User: The target is an HTH cro/C1-type domain-containing protein, possibly just one domain of it. Its site combines strands, helices and loops, and the binder is a 76-residue minibinder.

Target: MTIRINLDVMMAKRKIGVGELAEQIGITPANVSILKNGRAKAVRFTTLDAICKALDCQPGDILEWEDDD

Starting binder: SSAAEMREYLRIAQRKLDAARRQGLSLRELARELRALNPELVDPDSPDEPVVVLNPSPEVIAAYRRVGRRILPRYQ

Predicted structure:
Amino acid sequence: MTIRINLDVMMAKRKIGVGELAEQIGITPANVSILKNGRAKAVRFTTLDAICKALDCQPGDILEWEDDD
Amino acid sequence: SSAAEMREYLRIAQRKLDAARRQGLSLRELARELRALNPELVDPDSPDEPVVVLNPSPEVIAAYRRVGRRILPRYQ
């Protein structure tokens, strides 16, 4: 079982691309892609907070669990 | 290892982030508590930064449950 950070819906709603999001939250576009692709092993609370502020959303809008049976 | 256990872990992680956003919770203080339970709950390069572990072991899940049970009233 894996927790996924799903940014696609909120980025589409806010019309914010990977480059703009990365700039707003203070990380590289490569690191945004790593979060989106499920390759990160952990994510800082401060990074999640910055994402939610940039996308004007709540943690429940972007955190999901996946059944990887 | 059940779906119920993983759902509870995600709920606890979401509540801790919500508390930090709403109540100005000191992340340094939270990180100290989390690190004492399991070093995997903080960033190894920045131990005052708590993290959400995205592929948590059962031991990490258990540590989150212990923290949630002890500090839930403070974080609402």
């Amino acid at each position: 079982m894996t927790i996924r950070i799903n940014l696609d819906v909120m980025m589409a709603k806010r019309k914010i691309g990977v480059g703009e999001l990365a700039e707003q939250i203070g990380i590289t576009p490569a690191n945004v892609s790593i979060l989106k692709n499920g390759r990160a092993k952990a994510v800082r609370f401060t990074t999640l907070d910055a994402i939610c502020k940039a996308l004007d959303c709540q943690p429940g809008d972007i955190l999901e669990w996946e059944d990887d049976d | 290892s059940s779906a119920a256990e993983m759902r509870e872990y995600l709920r606890i992680a979401q509540r801790k982030l919500d508390a930090a956003r709403r109540q100005g919770l000191s992340l340094r203080e939270l990180a100290r508590e989390l690190r004492a339970l399991n070093p995997e709950l903080v960033d190894p390069d920045s131990p005052d930064e708590p993290v959400v572990v995205l592929n948590p072991s059962p031991e990490v899940i258990a540590a989150y449950r212990r923290v949630g049970r002890r500090i839930l009233p403070r974080y609402q």

How do they meet?

Model: All structures and outcomes here are computed, so stronger and weaker refer to predictions rather than measured affinities. The binder's first helix lies against target Ile3, Phe45, Pro59 and Trp65. Binder residues 50 to 54 form backbone hydrogen bonds with target Ile3, Lys41, Val43 and Phe45. Each candidate is compared with the baseline, the best design so far.

User: What does Asp18Ala do in the binder's first helix?

Model: Asp18 only grazes target Gln58 and Pro59. Predicted binding is about the same, so the baseline stays. Alanine has no steady target contact, and binder Leu17 loses its contact with target Asp49. The aspartate seems to contribute little.

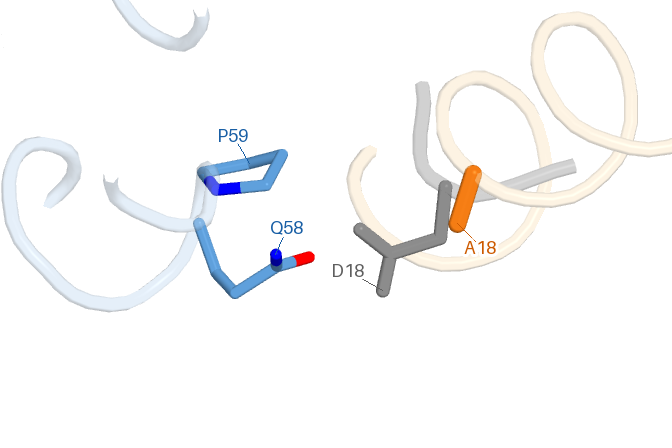
Asp18Ala beside target Gln58 and Pro59, with the old side chain gray, the new one orange and target residues blue. Dashes in these pictures mark polar contacts in a single prediction; the text goes by what most predictions agree on, which may be fewer bonds.

User: And Val51Ala?

Model: Val51, in the binder's strand, rests against target Ala42, Val43 and Arg44. Predicted binding is much weaker, and the edit is dropped. Alanine merely brushes those residues and target Phe45. Valine's branched side chain probably supplies both packing and a preference for strand geometry.

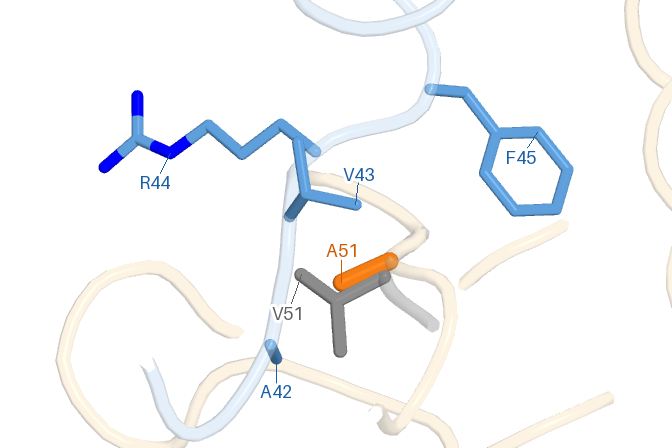
Val51Ala with target Ala42, Val43, Arg44 and Phe45.

User: How does Leu10Asn fare?

Model: Leu10, on the first helix, nestles against target Ile3, Leu63 and Trp65. The candidate has weaker predicted binding, so leucine stays. Asparagine keeps the Ile3 contact and hydrogen-bonds to the backbone of Leu63, which apparently cannot repay the lost hydrophobic packing.

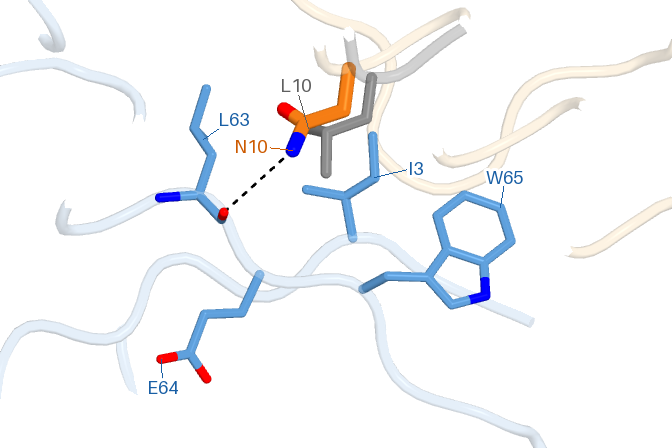
Leu10Asn with target Ile3, Leu63, Glu64 and Trp65.

User: What about Asp43Glu?

Model: Asp43, in a binder loop, forms a salt bridge with target Arg44. Predicted binding is essentially unchanged, and aspartate remains. Glutamate keeps the bridge and also leans against Arg44, while binder Glu49 stops doing so. Either length of acidic side chain seems to serve.

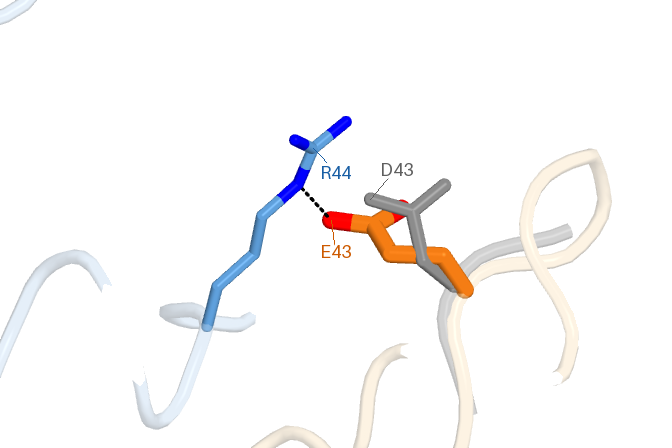
Asp43Glu beside target Arg44.

User: What happens with Leu54Ser?

Model: This loop leucine makes backbone hydrogen bonds with target Ile3 and Lys41, and sits against both, along with Ile5, Ala40 and Ala42. Predicted binding weakens, so the edit is set aside. Serine preserves the backbone bonds and adds hydrogen bonds to the backbone of Ala40 and Lys41, but packs only against Lys41. Binder Leu10 also loses target Trp65. Polar bonds appear to be a poor exchange for nonpolar contact here.

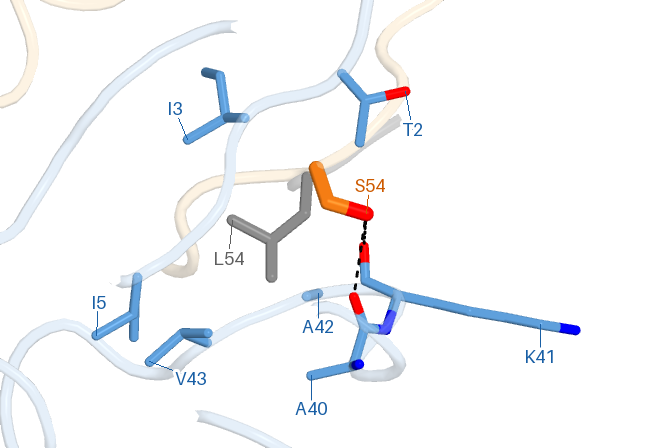
Leu54Ser with target Ile3, Ile5, Ala40, Lys41 and Ala42.

User: And Leu54Trp at the same position?

Model: It replaces the same leucine, tucked between target Ile3, Ile5 and residues 40 to 42. Binding is predicted to be far weaker, and leucine stays. The candidate cannot be placed reliably on the target, so its contacts are unknown. Tryptophan may be too bulky for a space that serine underfills.

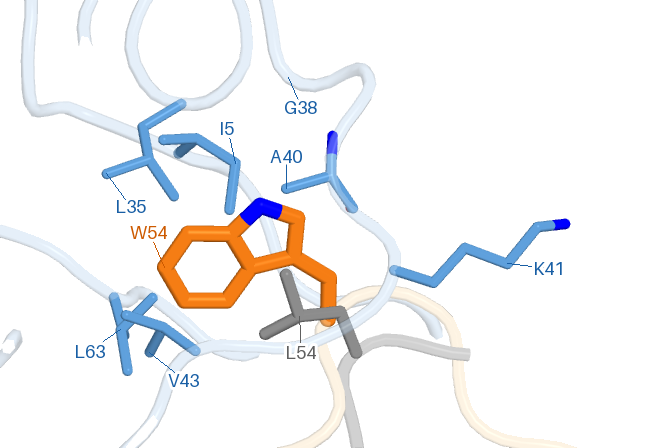
Leu54Trp with target Ile5, Leu35, Ala40, Lys41, Val43 and Leu63.

User: What does Glu49His change?

Model: Glu49, in a binder loop, lies along target Arg44 and hydrogen-bonds to Thr46. Predicted binding holds about level, leaving the baseline as it is. Histidine keeps the Arg44 contact without the hydrogen bond, suggesting that this bond is dispensable.

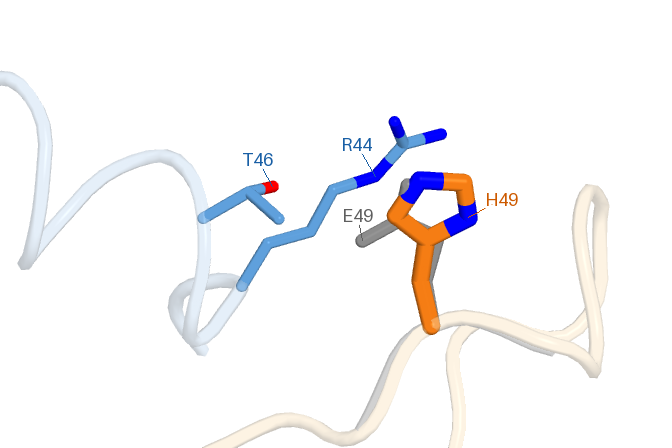
Glu49His beside target Arg44 and Thr46.

User: How about Pro56Leu?

Model: Pro56 sits in a binder loop with no lasting target contact. Predicted binding becomes much weaker, so proline is retained. No dependable bound arrangement emerges, and contacts do not explain the loss. Proline's rigidity may help shape the loop carrying binder Leu54.

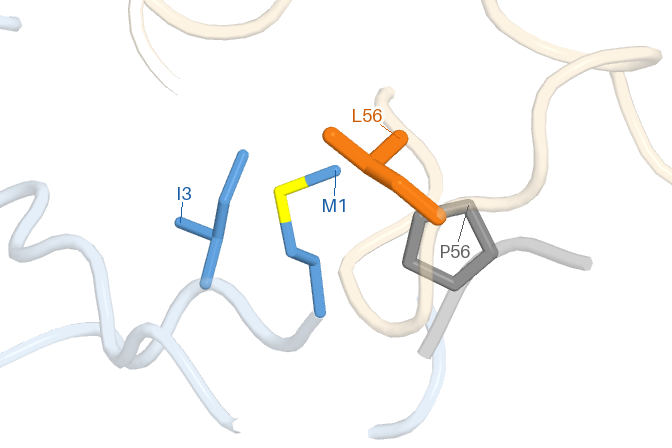
Pro56Leu with target Met1 and Ile3.

User: What comes of Gln14Ile?

Model: Gln14, on the first helix, only skims target Pro59, Gly60 and Leu63. Predicted binding is stronger, and this candidate becomes the baseline. Isoleucine settles against Pro59. Elsewhere, binder Met6 gains contact with target Thr2 and binder Arg21 hydrogen-bonds to target Gln58, while binder Leu17 loses target Asp49. A nonpolar side chain probably suits the proline ring better than an amide does.

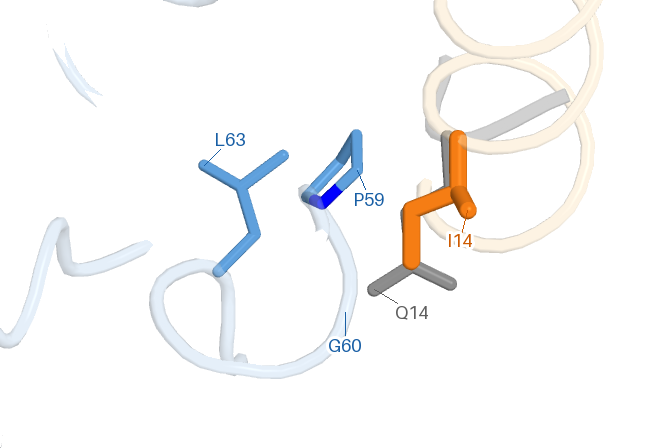
Gln14Ile with target Pro59, Gly60 and Leu63.

User: And Ser46Asp?

Model: Ser46, in a binder loop, lightly touches target Arg44. There is little change in predicted binding, and the edit is not kept. Aspartate also only grazes the arginine, so a nearby opposite charge seems insufficient by itself.

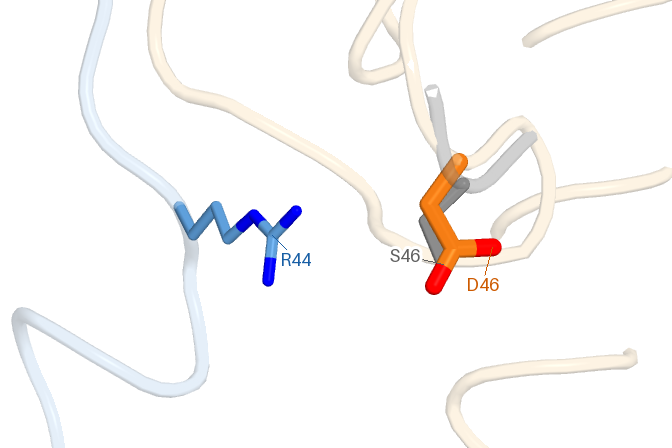
Ser46Asp beside target Arg44.

User: What about Leu41Ala?

Model: Binder Leu41 is a loop residue without a steady target contact. The edit gives stronger predicted binding and joins Gln14Ile in the baseline. Alanine makes no steady contact either, but Tyr64, on the binder's third helix, now meets target Phe45. The benefit may be indirect, through a shift in the binder's own packing.

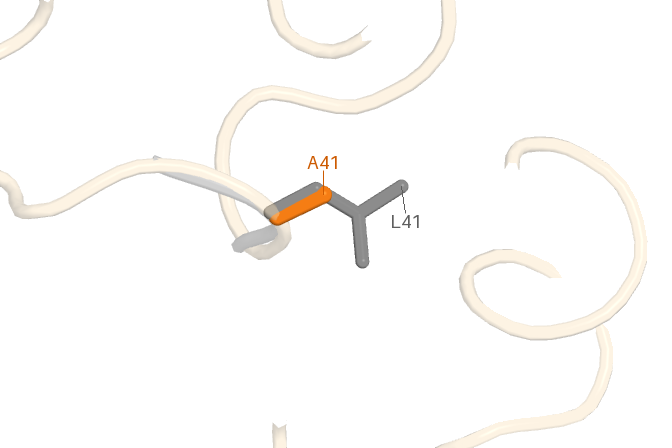
Leu41Ala, with no target residue close enough to be drawn.

User: How does Ser2Ile do?

Model: Ser2, near the binder's amino terminus, just brushes target Met1. Predicted binding comes out weaker, so serine remains. Isoleucine makes fuller contact with Met1, which leaves the loss unexplained. One possibility is that serine better caps the start of the first helix.

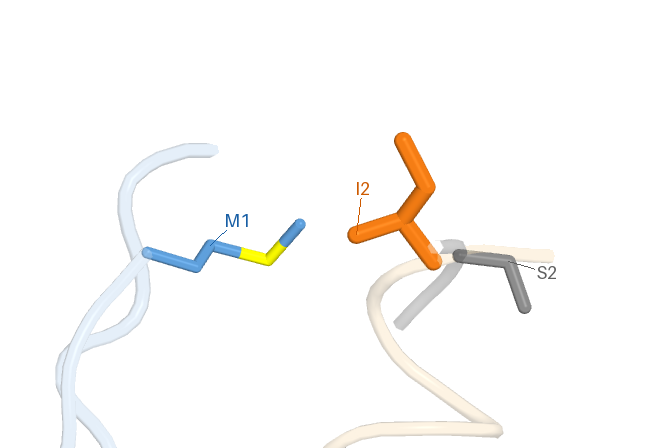
Ser2Ile beside target Met1.

User: What does Asp43Leu do?

Model: This is the loop aspartate paired with target Arg44. Predicted binding is far weaker, and the baseline stands. The candidate has no reliable placement from which to read contacts. Since glutamate is tolerated here, losing the negative charge is a likely cause.

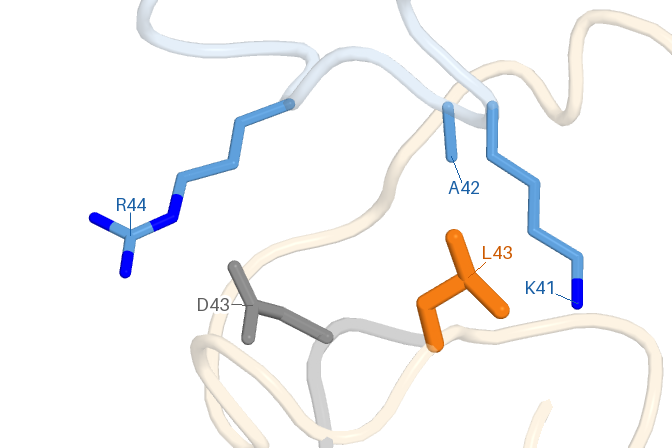
Asp43Leu laid onto the earlier design's pose, with target Lys41, Ala42 and Arg44.

User: And Met6Phe?

Model: Met6, on the first helix, lies across target Met1, Thr2 and Ile3. Predicted binding is comparable, so methionine stays. Phenylalanine rests against Met1 alone, and its broad ring perhaps compensates for the contacts it gives up.

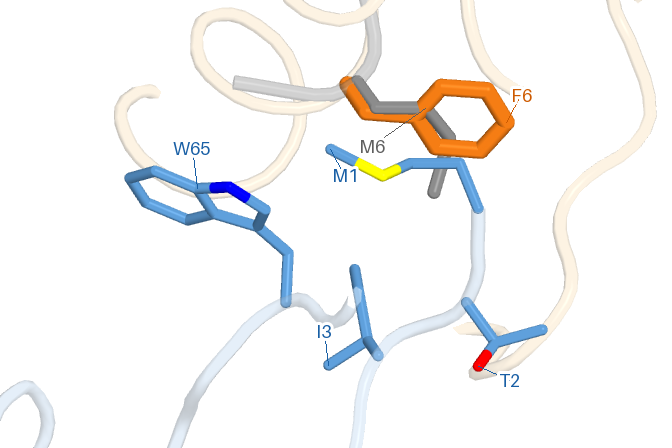
Met6Phe with target Met1, Thr2, Ile3 and Trp65.

User: What happens with Val52Ile?

Model: Val52, in the binder's strand, pairs its backbone with target Val43 and touches Phe45 and Leu48. Predicted binding hardly moves, and valine is kept. Isoleucine makes the same contacts, so either branched hydrophobic residue appears to fit.

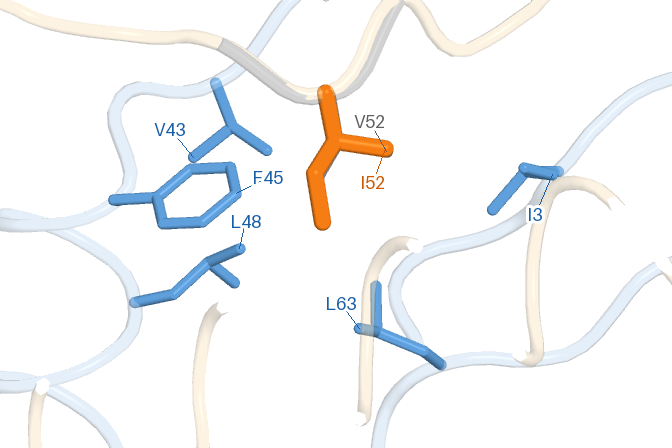
Val52Ile with target Val43, Phe45 and Leu48.

User: How about Lys16Leu?

Model: Lys16, on the first helix, lies against target Phe45. The candidate shows stronger predicted binding and becomes the baseline. Leucine touches the same residue, probably giving the aromatic ring a better nonpolar partner without bringing a charge alongside it.

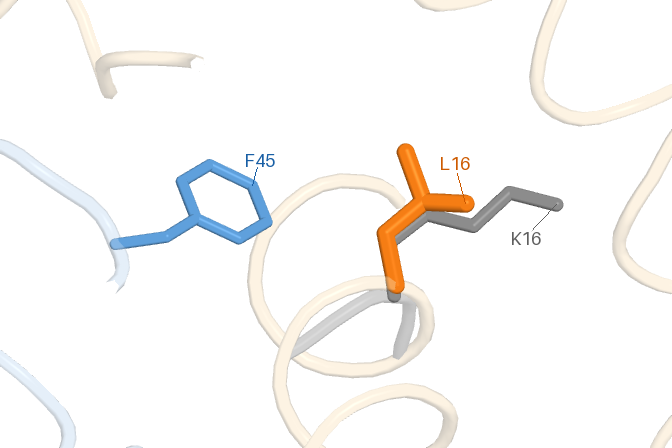
Lys16Leu beside target Phe45.

User: Which design is best overall?

Model: The one carrying Gln14Ile, Lys16Leu and Leu41Ala. Its predicted binding is much stronger than the starting binder's, and its interface is modelled with confidence.

Final binder: SSAAEMREYLRIAIRLLDAARRQGLSLRELARELRALNPEAVDPDSPDEPVVVLNPSPEVIAAYRRVGRRILPRYQ

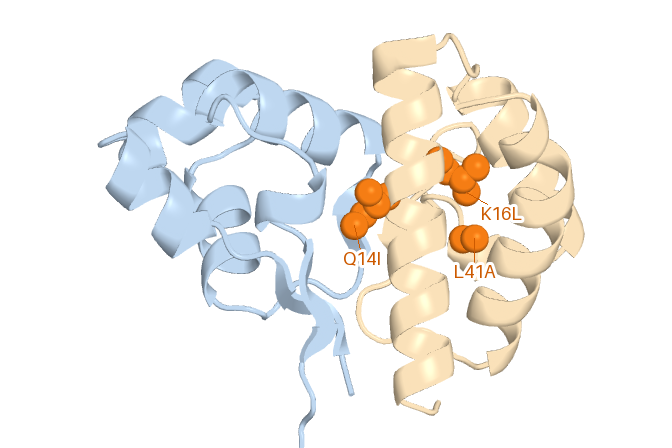
The whole final complex, with the target pale blue, the binder pale orange and side chains that differ from the start as orange spheres.

User: What does this target want from a binder?

Model: The predictions favor backbone pairing along the target's strands, supported by well-fitted hydrophobic side chains. On the binder, that means valine at 51, valine or isoleucine at 52, and leucine at 54. They also favor a nonpolar face on the first helix, with Leu10 against target Ile3, Leu63 and Trp65, and Ile14 against target Pro59. Target Phe45 is a hub, surrounded in the final model by binder Leu16, Leu17, Leu27, Leu30, Pro50, Val52 and Tyr64.

In the binder's loops, they favor an acidic residue at 43 to pair with target Arg44, along with Ser2, Ala41 and Pro56, which may act through the binder's shape. They argue against shrinking Val51, making Leu10 or Leu54 polar, putting tryptophan at 54, swapping the acid at 43 for a hydrophobic residue, or assuming that a position with little target contact is free to change.